# A nanobody against Prevotella RuvC, substitution by substitution

We start with a 126-residue nanobody resting against two helices and the adjoining loops of its target, the crossover junction endodeoxyribonuclease RuvC from Prevotella.

Target sequence: MAIKQTVSKQSGETPEKVILSIDGATKTGYAIWRNGAIVKSGTKQLSRKNGKRLNEYRKWLLDTVVEWQVTNIIAEDIYREHNHLMDKTYKALSQIQGVTEMASEETHTESKFINPLTVKRYMINGTTCNRAKDKQRMINRVTALGYNLETPTADDEADAIGIMLYYLDSHDLPITHPKK

Starting nanobody: QVQLVESGGGLVQAGGSLRLSCAASGRLFGIKHLGWFRQAPGKEREIVGAISKVVGVAYYADSVRGRVTISRDYAQNTVYLQMNSLKPEDTAVYYCAAIRTFITSDNLNNPEDAYWGQGTQVTVSS

Predicted complex (target, then binder):
Amino acid sequence: MAIKQTVSKQSGETPEKVILSIDGATKTGYAIWRNGAIVKSGTKQLSRKNGKRLNEYRKWLLDTVVEWQVTNIIAEDIYREHNHLMDKTYKALSQIQGVTEMASEETHTESKFINPLTVKRYMINGTTCNRAKDKQRMINRVTALGYNLETPTADDEADAIGIMLYYLDSHDLPITHPKK
Amino acid sequence: QVQLVESGGGLVQAGGSLRLSCAASGRLFGIKHLGWFRQAPGKEREIVGAISKVVGVAYYADSVRGRVTISRDYAQNTVYLQMNSLKPEDTAVYYCAAIRTFITSDNLNNPEDAYWGQGTQVTVSS
């Protein structure tokens, strides 16, 4: 049980930023940044049933925002570079994005959606359509920086860390990678 | 506010190797890439390669791909350029740069917002 401490802040001081990055899918990857470091990352397995998946995602997201005092939600955007996404996959991802937008409004957090191709280019110089190869390259990059993924194949967690690192760099926010 | 000091230049025979160093100091906050550029007499400055500051991803110009390696020493804030199989056409003044914008195909050789070192001469004799 966490004991809430009263924090005395000097007048005019900006509130602490706590950023949650999300790769929203049936297996949702996430990372949490606070005080210059990624302090938590992992995956959340959701139901394969559409309505239950959305309910589980919403509950998890709201609980996470409250638990960590999240101020900013950064999520992977749905980007249709070409017609490689199946119609039902695009629909499912769009619904998850909509829940993220609603949660952002409900919790008064800022939300931003980032082009996945931009993150891939930033993290691995990825320009190929080879999804499996890019998935492994992302995992390799993230672990080489010192991050311990929940499983060796946690590609959604790795992608969420990638989203976070891109966002931090592009907004001139500090990051210290963990030691190996 | 950012100081860049290159070292390691000099005279080397064709086919040889040389390692350049760039010590970066000051406020590196906001730097997206650390890079190496070169300018031969009578030619425009061109990129050799760059490495992203946060994630350490390297980019190399096609003219040097396979012959150079960029690496970083995070403890000393130093970026290195290892050059192998040097040719007389590699003769140039080599500049270290700290680049505040992401590198794109449109700004490869002339990044809009960068700090530059003073340069170090590399001369490759035949």

Numbering runs sequentially along each chain, without an antibody scheme. All the structures and binding effects we will see are computed, and none is measured.

In CDR1, Phe29 lies against target Asp172 and Leu173, while Lys32 forms salt bridges with Asp169 and Asp172. In CDR2, Val54 sits on target Asp169 and Ile175, Val55 on Tyr122, Met123, Leu145 and Leu165, and Val57 on Met123, Asn125 and Arg141. From CDR3, Phe102 meets target Tyr122, Tyr166, Asp169 and Ser170.

Every substitution is in the nanobody, made on the best design so far, which we call the reference.

## 1. Gly30Ser and Lys53Arg

Gly30 only grazes target Asp172, and Lys53, in CDR2, has no stable partner. With both substitutions, binding is expected to increase relative to the start, so this becomes the reference.

Ser30 still just grazes Asp172, but Arg53 forms a salt bridge with target Asp169. That charge pairing may help, though we cannot separate the two changes.

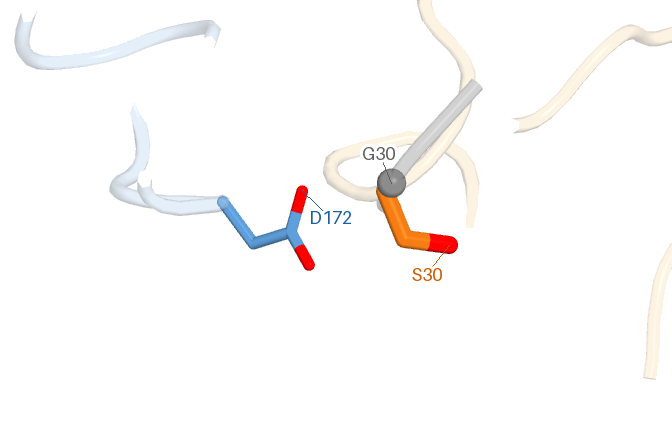
Gly30Ser beside target Asp172, with the old side chain gray, the new one orange and target residues blue. Here and below, any dashes link polar atoms that lie close in one sampled model; the text counts only contacts that most of the models share.

## 2. Phe29Ser and Val57Ile

Phe29 rests on target Asp172, and Val57 now only skims target residues 122 to 125 and Arg141. This variant's complex is likely looser than the reference's, and we leave it.

The pose shifts. Ile57 settles on target Tyr122 and Met123, but Ser29 hardly reaches Asp172, and Lys32 loses its hold on Asp169. New polar contacts elsewhere apparently do not compensate.

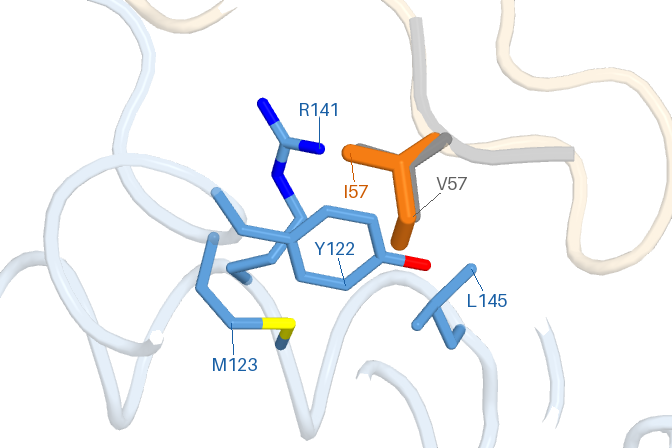
Val57Ile with target Tyr122, Met123, Arg141 and Leu145, the old binder overlaid on the new pose.

## 3. Phe29Leu

Again we replace the ring lying on target Asp172, this time alone. The leucine form is predicted to perform better than the reference, and we carry it forward.

Leu29 keeps Asp172 and adds target Pro174, although Lys32 packs less on Asp169. A branched aliphatic side chain probably fits this loop better than a flat ring.

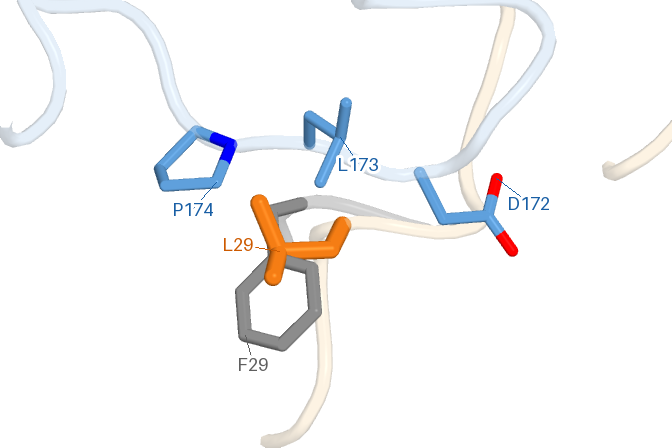
Phe29Leu beside target Asp172, Leu173 and Pro174.

## 4. Arg53Tyr and Val54Gln

Arg53 pairs with target Asp169. Val54 contacts Asp169 and Ile175, and its backbone hydrogen-bonds to target His177. Predicted binding after these substitutions is far worse than the reference's.

Tyr53 finds no lasting partner, and Gln54 keeps the backbone bond but loses Ile175. Either the lost charge or the lost hydrophobic contact could be responsible.

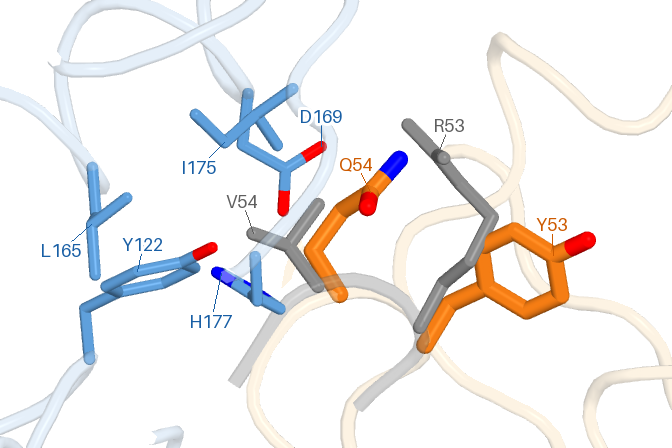
Val54Gln and Arg53Tyr with target Tyr122, Leu165, Asp169, Ile175 and His177.

## 5. Leu29Phe and Phe102Trp

Leu29 covers target Asp172 and Pro174, and Phe102 sits among Tyr122, Tyr166, Asp169 and Ser170. Computationally, this variant binds much less favorably than the reference.

No reliable pose emerges, so we have no contacts to read. Earlier designs docked with Phe29, which casts suspicion on the bulkier tryptophan.

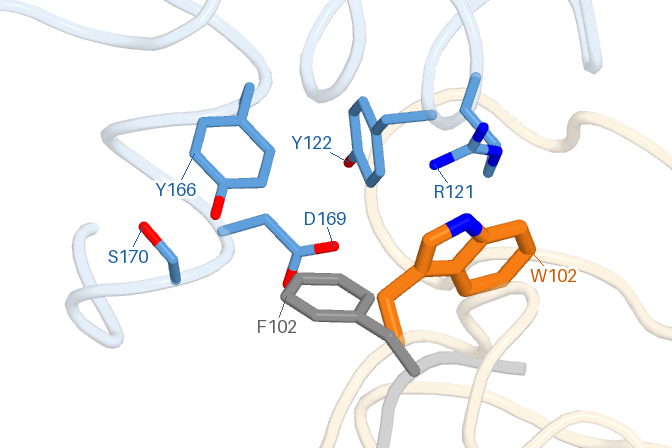
Phe102Trp with target Arg121, Tyr122, Tyr166, Asp169 and Ser170.

## 6. Ser52Gln and Pro111Val

Neither Ser52 in CDR2 nor Pro111 in CDR3 touches the target consistently. With these substitutions, binding is expected to stay about level, and the reference stands.

Gln52 lies against target Tyr122 and hydrogen-bonds to its backbone, while Val111 makes no steady contact. An added contact, then, need not bring a predicted gain.

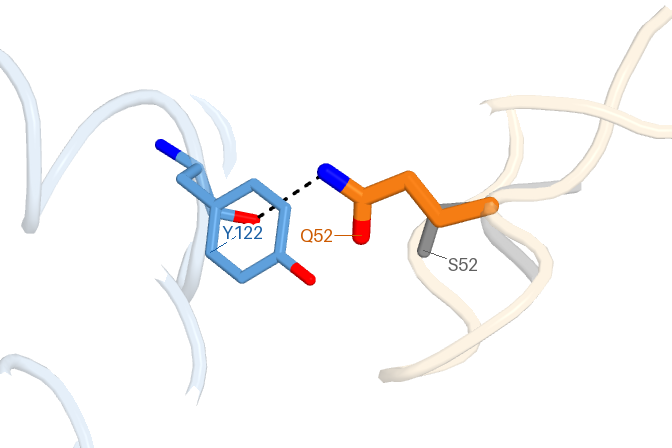
Ser52Gln beside target Tyr122.

## 7. Leu28Ile and Ser105Glu

Leu28 in CDR1 and Ser105 in CDR3 also lack stable target partners. The resulting complex is likely tighter than the reference's, and we keep both substitutions.

Neither new side chain engages the target. Elsewhere, Lys32 packs on target Asp169 again, framework Tyr74 hydrogen-bonds to the backbone of target Ile175, and Arg53 loses its salt bridge. The effect may be indirect, through loop shape, but the contacts do not settle it.

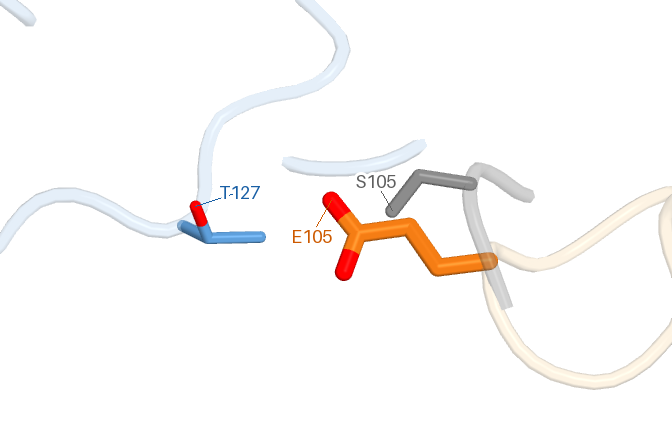
Ser105Glu shown with target Thr127.

## 8. Phe102Asp and Asn110Leu

Phe102 lies against target Tyr122, Tyr166, Asp169 and Ser170, while Asn110 in CDR3 has no steady contact. This form is predicted to perform far worse than our new reference.

Neither replacement holds on to the target, and Tyr74 loses its hydrogen bond. Aspartate removes the ring and brings negative charge toward target Asp169, probably a double cost.

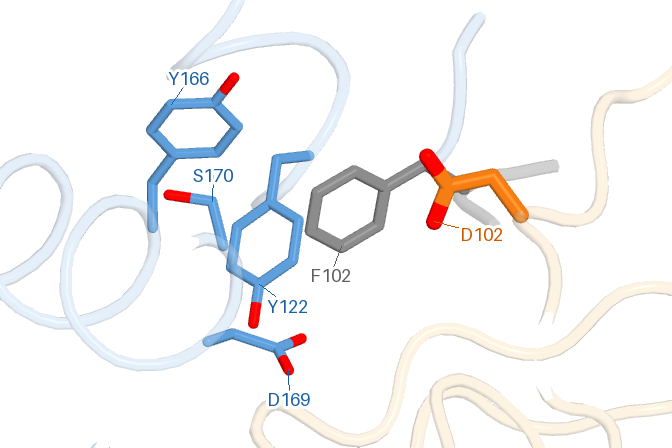
Phe102Asp with target Tyr122, Tyr166, Asp169 and Ser170.

## 9. Leu29Phe and Phe102Trp on the current reference

We revisit this pair with Ile28 and Glu105 present, Leu29 and Phe102 having the same partners as before. Modelled binding is much worse than that of the reference.

This time we have a pose. Phe29 touches target Asp172 and Pro174, but Trp102 retains only Tyr122 and Asp169, losing Tyr166 and Ser170. The larger ring seems to fit poorly, though giving up Leu29 probably costs something too.

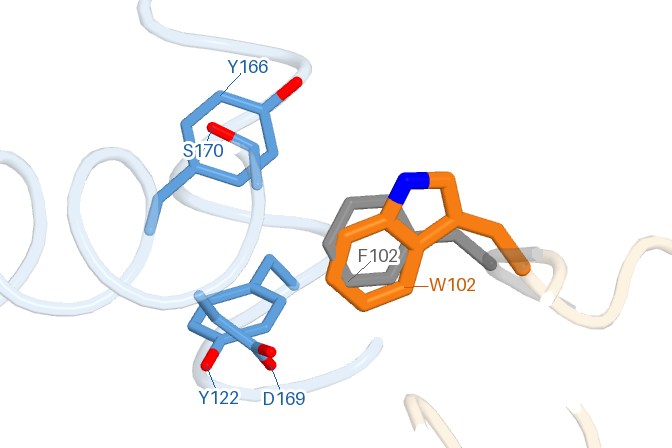
Phe102Trp with target Tyr122, Tyr166, Asp169 and Ser170.

## 10. Lys32Asp

Lys32 bridges target Asp169 and Asp172, and also packs on Asp169 and hydrogen-bonds to its backbone. In the computation, the aspartate variant binds far less favorably than the reference.

It has no dependable pose. This single substitution shortens the side chain and reverses its charge beside two target carboxylates, so lost salt bridges and repulsion are likely causes.

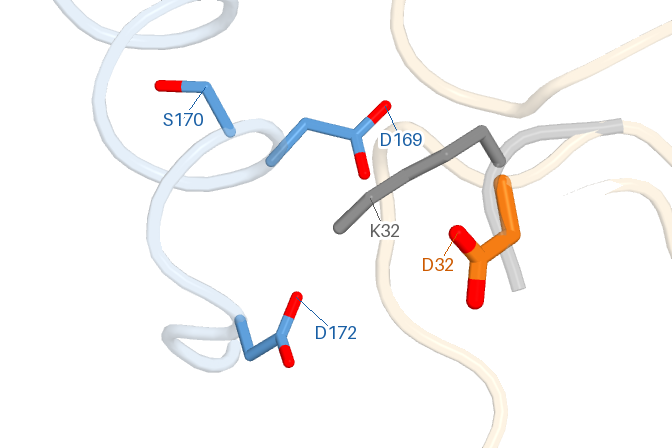
Lys32Asp with target Asp169, Ser170 and Asp172, the variant overlaid on the earlier design's pose.

## 11. Lys32Phe and Gly56Thr

We replace the same bridging lysine, along with Gly56 in CDR2, which brushes target Arg141. Binding is expected to fall sharply relative to the reference.

Again the pose is uncertain. Phenylalanine brings no repelling charge, so simply losing the lysine may be enough, although Thr56 could contribute.

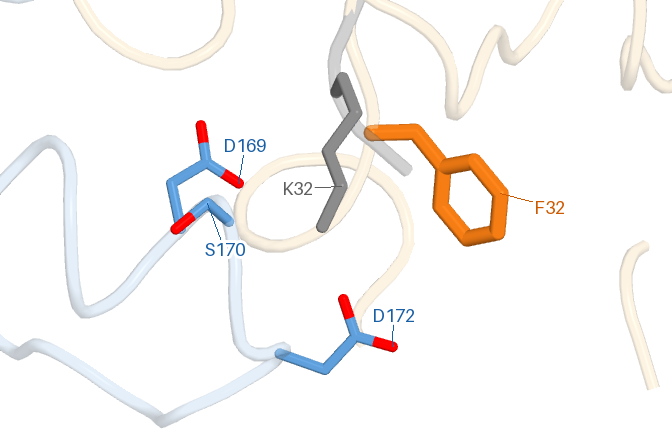
Lys32Phe with target Asp169, Ser170 and Asp172, the variant overlaid on the earlier design's pose.

## 12. Leu29His and Tyr59His

Leu29 lies on target Asp172 and Pro174, and Tyr59, in CDR2, on target Asn125. The complex with both histidines is likely much looser than the reference's.

His29 loses Pro174, His59 scarcely reaches Asn125, and Tyr74 loses its hydrogen bond. Arg53 regains its salt bridge, to no evident rescue. A polar ring may suit the target's proline poorly.

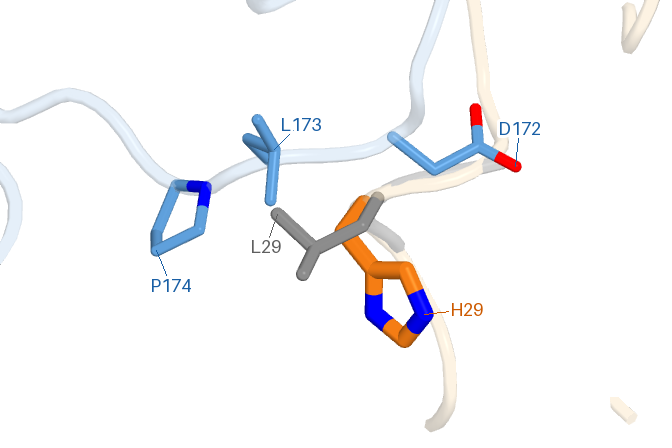
Leu29His beside target Asp172, Leu173 and Pro174.

## 13. Leu29Met and Gly56Glu

Here Leu29 again starts on target Asp172 and Pro174, with Gly56 just touching target Arg141. The new form is predicted to perform worse than the reference.

Met29 keeps only Pro174. Glu56 lies against target Leu145 and forms no salt bridge with Arg141. Reduced loop coverage or a charge beside a hydrophobic residue could explain the drop.

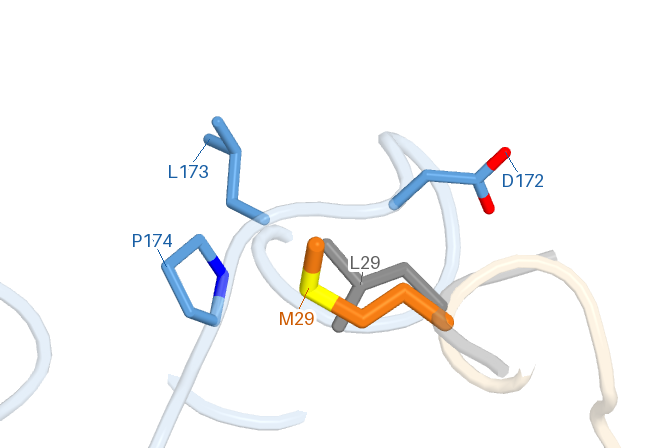
Leu29Met beside target Asp172, Leu173 and Pro174.

## 14. Tyr59Val

Now we change only Tyr59, which rests on target Asn125. Predicted binding is on par with the reference, which we retain.

Val59 hardly reaches Asn125, while Val57 picks up target Arg141 and Tyr74 packs on Ile175. The ring seems dispensable, which points toward His29 as the larger problem in variant 12.

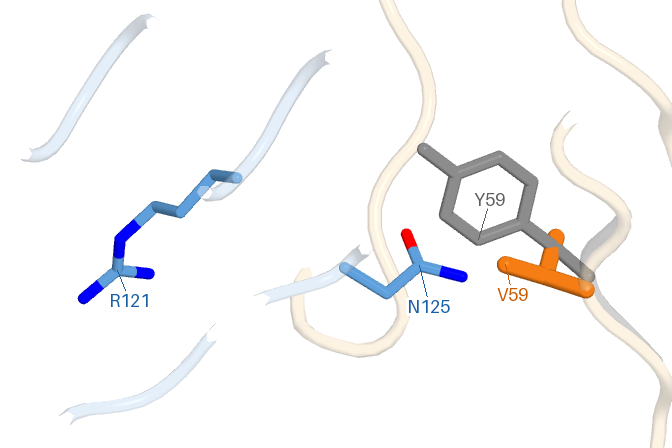
Tyr59Val with target Arg121 and Asn125.

## 15. Arg53Lys and Phe102Ser

Arg53 now only brushes target Asp169, while Phe102 keeps its place among Tyr122, Tyr166, Asp169 and Ser170. Computationally, this variant binds far less favorably than the reference.

Neither new residue holds a contact, and Tyr74 loses its hydrogen bond. The starting design docked with Lys53, so the missing ring is the likelier cause.

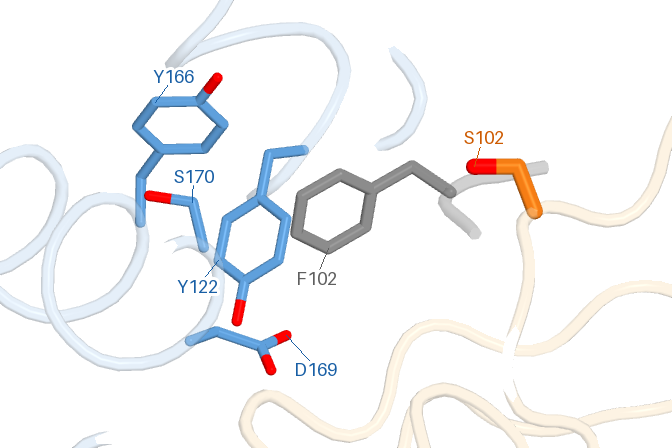
Phe102Ser with target Tyr122, Tyr166, Asp169 and Ser170.

## The resulting design

Our best design is variant 7, carrying Leu28Ile, Phe29Leu, Gly30Ser, Lys53Arg and Ser105Glu. It is predicted to bind far better than the start, with a confidently modelled interface.

Final nanobody: QVQLVESGGGLVQAGGSLRLSCAASGRILSIKHLGWFRQAPGKEREIVGAISRVVGVAYYADSVRGRVTISRDYAQNTVYLQMNSLKPEDTAVYYCAAIRTFITEDNLNNPEDAYWGQGTQVTVSS

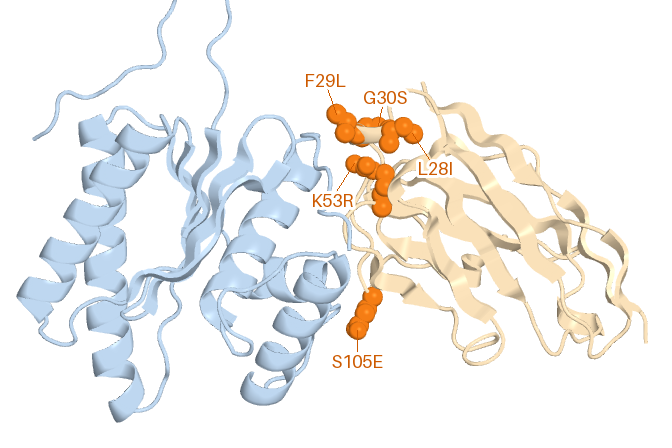
The whole final complex, target pale blue and nanobody pale orange, with side chains that differ from the start as orange spheres.

## What this target wants

The predictions favor a long, positive side chain at nanobody position 32, where lysine pairs with target Asp169 and Asp172. They favor phenylalanine at 102, against target Tyr122 and Tyr166. Every variant replacing it, whether with a larger, smaller or acidic residue, fares far worse, although each has a second substitution. At 29 they favor leucine, spanning target Asp172 and Pro174.

The valines at 54, 55 and 57 supply compact hydrophobic packing, though 55 is never varied, and framework Tyr74 adds a hydrogen bond to the target backbone. Position 59 tolerates valine, and the Arg53 salt bridge appears optional.

The predictions argue against negative charge facing the target's two aspartates, and against trading the nanobody's snug hydrophobic side chains for polar or bulkier ones.